# Side-chain replacements in a minibinder against a Thalassolituus MGMT family protein

The starting design was an 87-residue minibinder that laid its second helix against a helix and neighbouring loops of an MGMT family protein from Thalassolituus.

Target sequence: MPEEIQTPSDEERLYIALSSVPAGRVIAYGELARLAGLPGRARWAGRTLSKLPDGTALPWHRVINANRKISLPNGSPGYEEQRQRLLSEGIHFSPAGTIDRKFLLT

Starting binder sequence: FNIAKFLKKEGFTKLDIRVFALVLSFVKEKIDTFESIEDIERYEEENYPEFAKIYMKIFREVKGKVDLEEFKKAMREAVRKLWKELQ

Predicted complex (target, then binder):
Amino acid sequence: MPEEIQTPSDEERLYIALSSVPAGRVIAYGELARLAGLPGRARWAGRTLSKLPDGTALPWHRVINANRKISLPNGSPGYEEQRQRLLSEGIHFSPAGTIDRKFLLT
Amino acid sequence: FNIAKFLKKEGFTKLDIRVFALVLSFVKEKIDTFESIEDIERYEEENYPEFAKIYMKIFREVKGKVDLEEFKKAMREAVRKLWKELQ
Repeated sequence: MPEEIQTPSDEERLYIALSSVPAGRVIAYGELARLAGLPGRARWAGRTLSKLPDGTALPWHRVINANRKISLPNGSPGYEEQRQRLLSEGIHFSPAGTIDRKFLLT
Repeated sequence: FNIAKFLKKEGFTKLDIRVFALVLSFVKEKIDTFESIEDIERYEEENYPEFAKIYMKIFREVKGKVDLEEFKKAMREAVRKLWKELQ
């Protein structure tokens, strides 16, 4: 039977890891890459996530920078969308825009 | 039943469907270890919560038409079909 499972690409590994991040939790780019089996590739992870198609069900909004902040420019449409999705999932932001460590998946 | 067509109709992207097929291929060996639909749901929610919703949409579409063993068989076959369509 032609049932051979294809080995996922590095990008697909990242997307699979992303799919494991539950609502109400967040993960930094570097830790997401480590979870995907690709340690040390935080910048690559960020670029890879930027390629996601509009309307994806993948929870890109749950990925934040190492300082526990949204990495998109403050006031940008993408920043506001990410912020609103996280708020709807029960994530809290400090006045400085920092997400409490208690929301980190790891 | 055409899972890819169903998921596109439900608004999932081509990438979503591809990732779902990959997740399914990793869990198909586990499917036979489950004793109930609830066990499957719990496993998916614990490990792939965003795609557990997709799995349950498919199950509800076929609910009452098949028993647990038929559902397991259908999901294994769906993985093969999705993979073929995404090649």

Binder Leu15, Val19, Leu22 and Phe26 covered a nonpolar surface formed by target Pro8, Tyr15, Ile16, Pro53 and Leu58. Binder Asp16 hydrogen-bonded to target Thr56 and the Ala57 backbone, while binder Arg18 paired with target Glu12. Binder loops around Phe12 and Pro49, together with the fifth helix, extended the interface.

All complexes were modelled, so both structures and binding outcomes were predictions rather than measurements. Each candidate was built on the best design so far and compared with it.

## 1. Leu15→Tyr

Leu15→Tyr greatly reduced predicted binding and was discarded. From the second helix, the leucine had packed against target Tyr15, Pro53 and Leu58. The candidate could not be placed confidently on the target, perhaps because a larger ring with a polar hydroxyl fitted poorly among these residues.

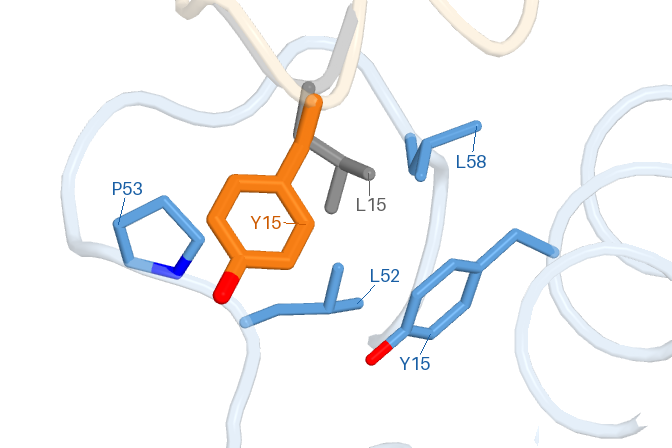
Leu15→Tyr, with the old side chain in gray, the new one in orange, and target Tyr15, Leu52, Pro53 and Leu58 in blue. Here and below, any dashes link polar atoms that lie close in one sampled model; some don't hold up in repeat predictions, and the text doesn't count them.

## 2. Thr13→Leu

With Thr13→Leu, the modelled interaction became much weaker. The threonine had rested against target Pro53 from the loop preceding the second helix, and no reliable binding arrangement emerged without it. Leucine's greater length or lack of a hydroxyl may have disturbed this loop, and threonine was retained.

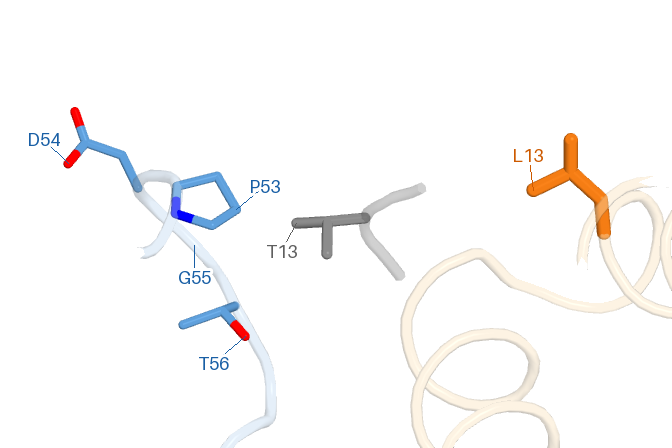
Thr13→Leu, superimposed on the earlier pose beside target Pro53, Asp54, Gly55 and Thr56.

## 3. Leu22→Arg

Leu22→Arg caused a large fall in predicted binding and was rejected. This second-helix leucine had contacted target Pro8, Glu12 and Ile16, whereas the candidate's placement was uncertain. Although arginine could in principle pair with the glutamate, its charge probably suited the nonpolar proline and isoleucine poorly.

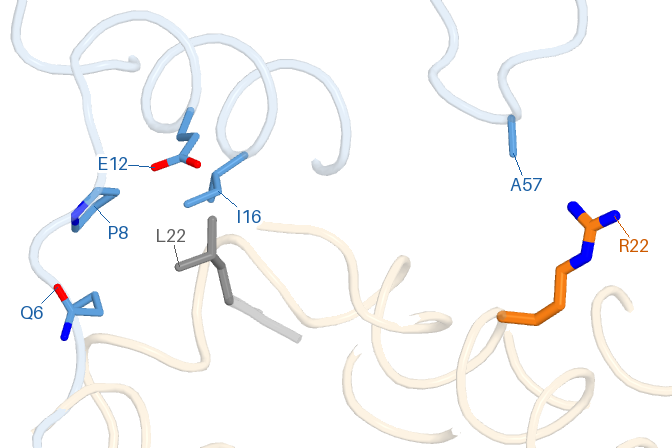
Leu22→Arg, overlaid on the earlier pose near target Pro8, Glu12 and Ile16.

## 4. Tyr48→Arg

The Tyr48→Arg candidate had a far weaker modelled interaction, so tyrosine stayed. This loop residue had only grazed target Ile16 and Ser19, yet its replacement left no dependable pose. Such marginal contacts did not explain the loss, although the ring may have supported the binder's own loop.

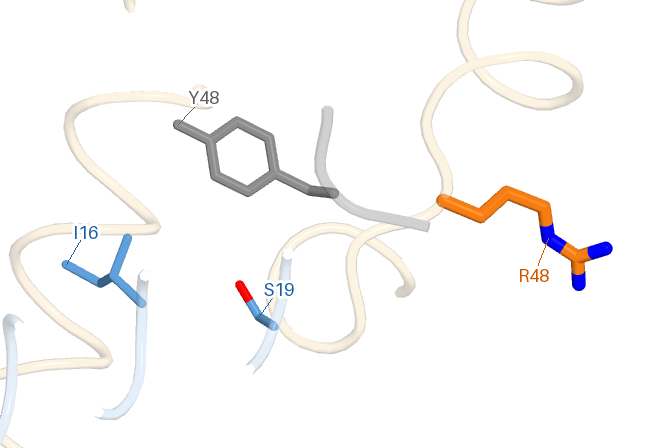
Tyr48→Arg, placed on the earlier pose with target Ile16 and Ser19.

## 5. Phe26→Ser

Phe26→Ser left predicted binding essentially unchanged and was not adopted. The phenylalanine had reached from the second helix to target Pro8 and Ile16, while serine made no consistent contact. The ring therefore seemed to provide little net benefit, despite lying against nonpolar partners.

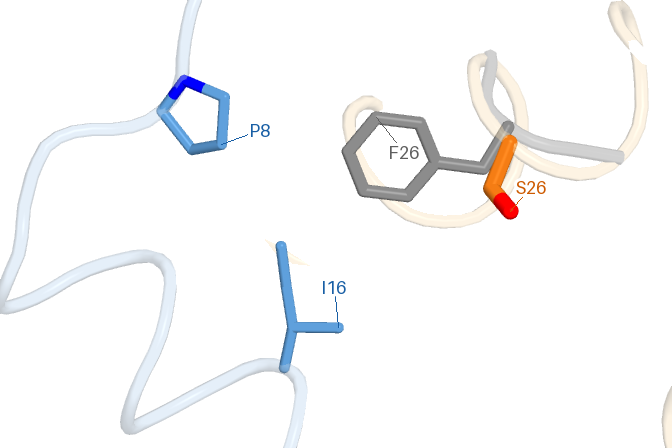
Phe26→Ser beside target Pro8 and Ile16.

## 6. Pro49→Ser + Glu50→Leu

Together, Pro49→Ser + Glu50→Leu sharply weakened the modelled interaction, and neither was kept. In this binder loop, the proline had lain against target Ser20 and Pro22, while the glutamate had touched target Pro59 and formed a salt bridge with Arg62. The candidate's position on the target was unresolved. Added flexibility or the missing charge pair could have contributed, but this comparison could not separate them.

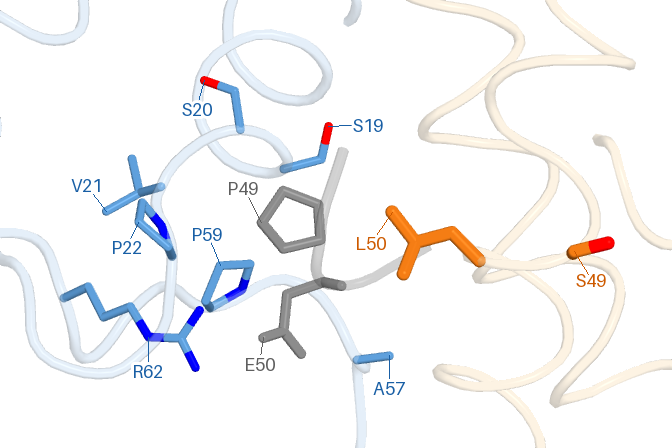
Pro49→Ser + Glu50→Leu, superimposed on the earlier pose near target Ser20, Pro22, Pro59 and Arg62.

## 7. Pro49→Ala

Pro49→Ala alone greatly reduced predicted binding and was set aside. The fit against target Ser20 and Pro22 gave way to an uncertain pose even with binder Glu50 intact. Proline's ring probably supplied both a contact surface and a restraint on the backbone, and its loss might also have sufficed to impair the preceding candidate.

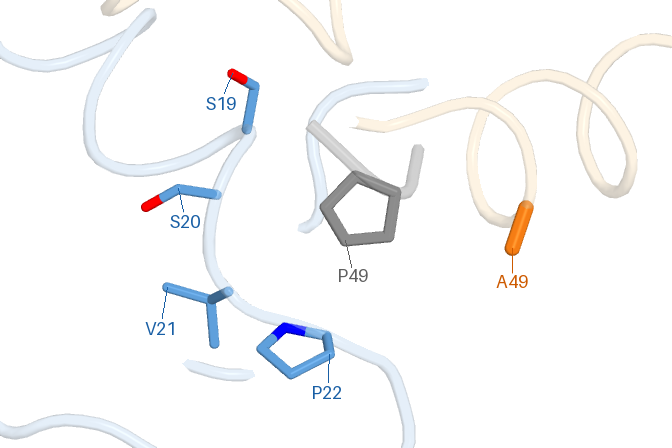
Pro49→Ala, overlaid on the earlier pose alongside target Ser19, Ser20, Val21 and Pro22.

## 8. Phe26→Leu

With Phe26→Leu, the modelled interaction became much stronger, and this candidate became the best design so far. Leucine kept the contact with target Ile16 but not Pro8, and binder Ser25 lost its contact with target Ile5. The gain therefore did not follow from added contacts. Since serine had merely matched phenylalanine, one interpretation was that leucine preserved useful nonpolar packing without the cost of accommodating a rigid ring.

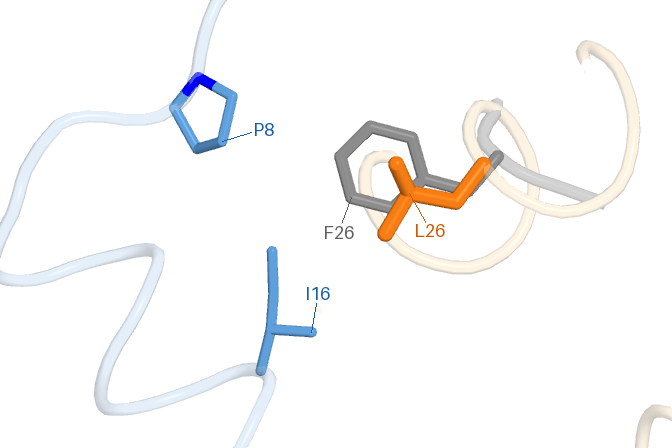
Phe26→Leu beside target Pro8 and Ile16.

## 9. Glu35→Lys + Lys63→Tyr

Added to the Leu26 design, Glu35→Lys + Lys63→Tyr lowered predicted binding substantially, and both were dropped. Neither loop residue had touched the target consistently, yet the candidate lacked a reliable pose. The contacts offered no explanation, and any effect on the binder's charge or fold could not be assigned to one replacement.

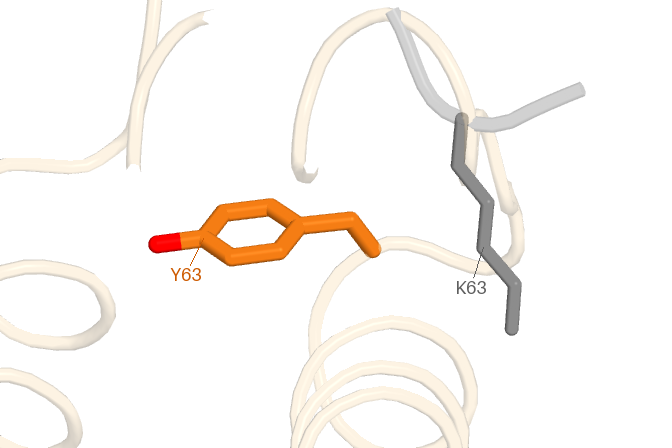
Lys63→Tyr, placed on the earlier pose, with no target residue close enough to be drawn.

## 10. Met75→His

Met75→His improved predicted binding and was carried forward with Leu26. At this position in the fifth helix, neither methionine nor histidine maintained contact with the target. The benefit was presumably indirect, perhaps arising from the way the binder's helices fitted together.

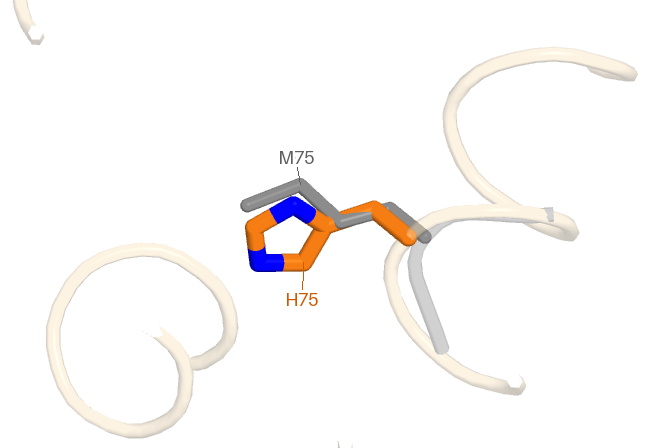
Met75→His, with no target residue near enough to appear.

## 11. Val23→Phe

After Val23→Phe, the modelled interaction was weaker, so valine remained. From the second helix, valine had lightly brushed target Ile16 and Ser19, whereas phenylalanine established no lasting contact. The larger hydrophobic side chain apparently could not settle into the available space.

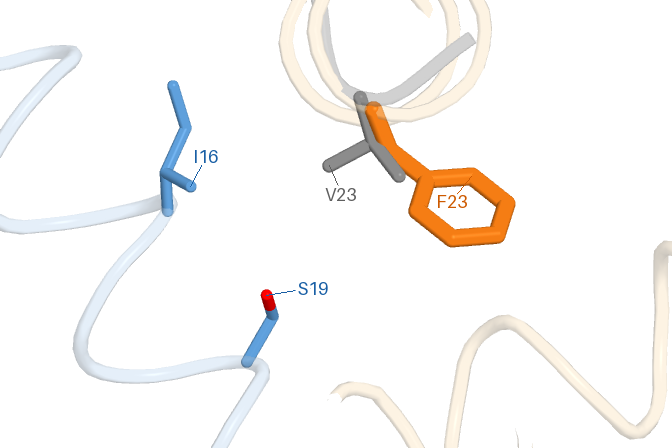
Val23→Phe near target Ile16 and Ser19.

## 12. Arg18→Lys + Glu50→Ser

Arg18→Lys + Glu50→Ser strengthened the modelled interaction, and both joined Leu26 and His75 in the best design so far. On the second helix, lysine preserved the salt bridge to target Glu12 but lost arginine's packing against it. In the loop, serine gave up glutamate's contacts with target Pro59 and Arg62. It instead lay against target Ser19 and hydrogen-bonded to that residue's backbone, including through its own backbone.

The smaller side chain may have allowed a closer approach to Ser19, although neither replacement was tested alone and the credit belonged to the pair.

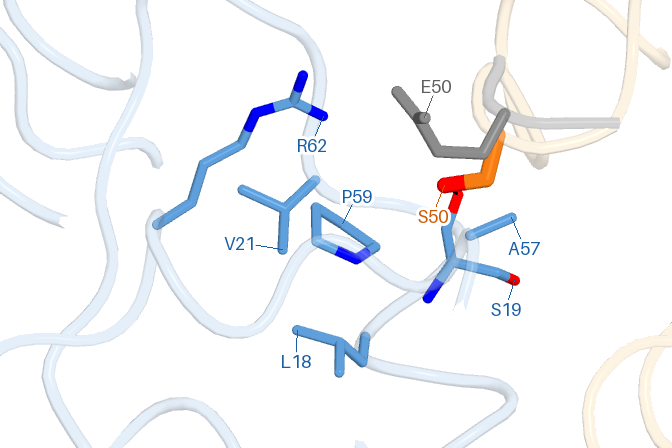
Glu50→Ser among target Leu18, Ser19, Pro59 and Arg62.

## 13. Trp83→Arg

Trp83→Arg made no appreciable difference to predicted binding and was not retained. The fifth-helix tryptophan had leaned on target Gln6, whereas arginine hydrogen-bonded to the backbone of target Glu4. Binder Leu22 also lost contact with target Pro8. These changes may have balanced out, or contacts near the start of the target chain may have mattered little.

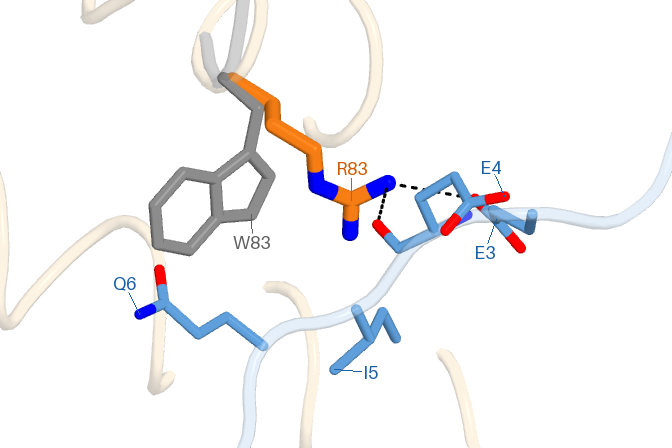
Trp83→Arg beside target Glu3, Glu4, Ile5 and Gln6.

## 14. Ser50→Leu

With Ser50→Leu, the modelled interaction stayed about as strong, and serine was kept. Leucine lost the hydrogen bonds to target Ser19 but packed against Ser19, Ala57 and Leu58. Target Leu58 also exchanged binder Phe51 for Leu15 as a partner, and binder Thr13 parted from target Pro53. Nonpolar contact apparently compensated for the hydrogen bonds, a tolerance that further implicated the loss of proline in the sixth candidate.

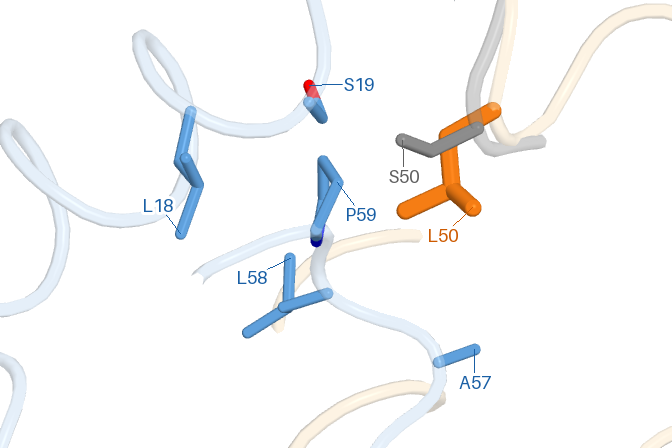
Ser50→Leu among target Ser19, Ala57, Leu58 and Pro59.

## 15. Lys18→Thr + Pro49→Val

Lys18→Thr + Pro49→Val brought a large reduction in predicted binding and was rejected. The salt bridge to target Glu12 and the packing against target Ser20 and Pro22 disappeared, and neither new residue found a regular partner. The binder also shifted, separating its Thr13 and Leu15 from target Pro53 and its Leu22 from target Pro8. The result agreed with the earlier sensitivity of Pro49, but the cost of removing the positive charge was not isolated.

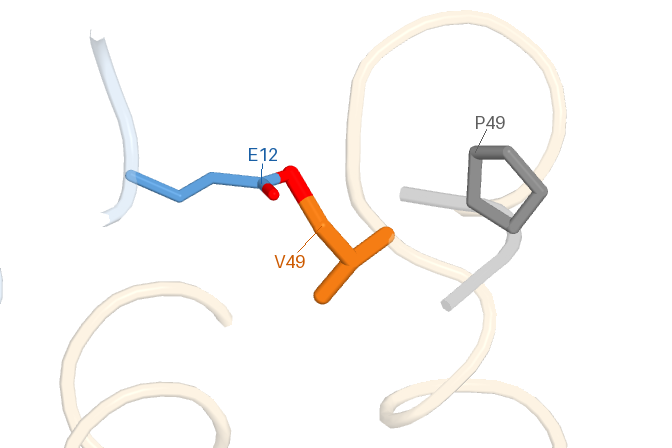
Pro49→Val, with the earlier binder superimposed on the new pose and target Glu12 drawn.

## 16. Phe12→Glu

Phe12→Glu made the modelled interaction far weaker and was discarded. The loop phenylalanine had rested on target Ala57, which glutamate scarcely reached. Target Leu58 again gained contact with binder Leu15 and lost it with Phe51. A charged carboxylate was probably a poor substitute for an aromatic surface beside the alanine's methyl group.

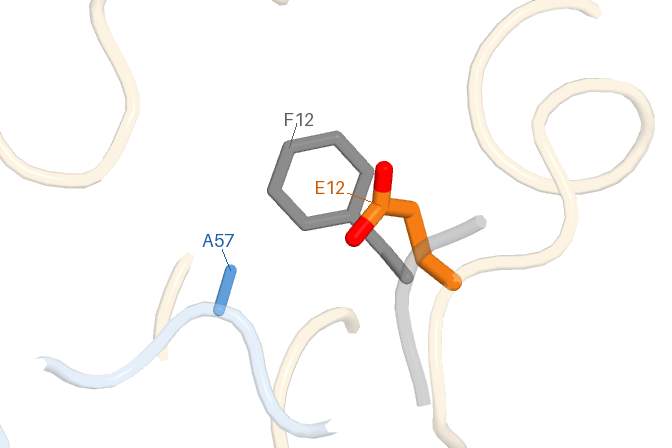
Phe12→Glu next to target Ala57.

## The resulting design and the target's preferences

The best design overall was the twelfth candidate, which carried Arg18→Lys + Phe26→Leu + Glu50→Ser + Met75→His. Its predicted binding was greatly improved over the start, and its interface was modelled with confidence.

Final binder sequence: FNIAKFLKKEGFTKLDIKVFALVLSLVKEKIDTFESIEDIERYEEENYPSFAKIYMKIFREVKGKVDLEEFKKAHREAVRKLWKELQ

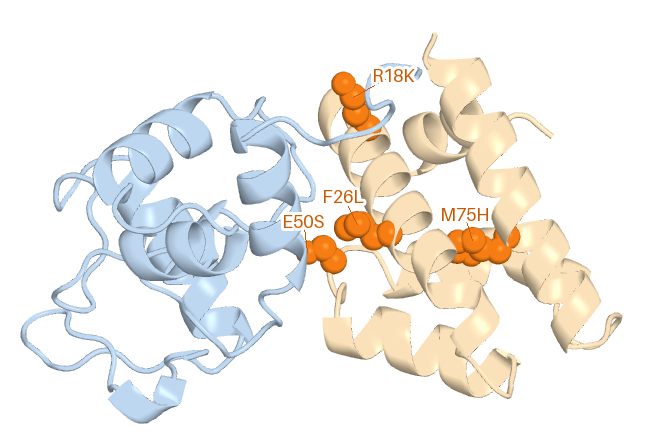
The final complex, with the target in pale blue, the binder in pale orange, and side chains that differ from the start as orange spheres.

The predictions favored a helix with moderately sized aliphatic side chains, namely binder Leu15, Val19, Leu22, Val23 and Leu26, over the target surface around Tyr15 and Ile16. Leucine at position 26 gave the clearest gain from a single replacement. Beside this face, binder Asp16 hydrogen-bonded to target Thr56 and Ala57, although it was never varied, and a positive residue at position 18 paired with target Glu12.

In the binder's loops, the predictions favored aromatic Phe12 against target Ala57, compact Thr13 against target Pro53, and Tyr48 followed by a rigid Pro49, the latter against target Ser20 and Pro22. Position 50 accepted either serine or leucine beside target Ser19, and position 83 either tryptophan or arginine. Away from the interface, histidine was preferred to methionine at position 75.

The changes to avoid, according to these models, were aromatic bulk at binder positions 15, 23 and 26, charged replacements like those tried at 12, 22 and 48, leucine at 13, the combined replacements at 35 and 63, and the loss of Pro49.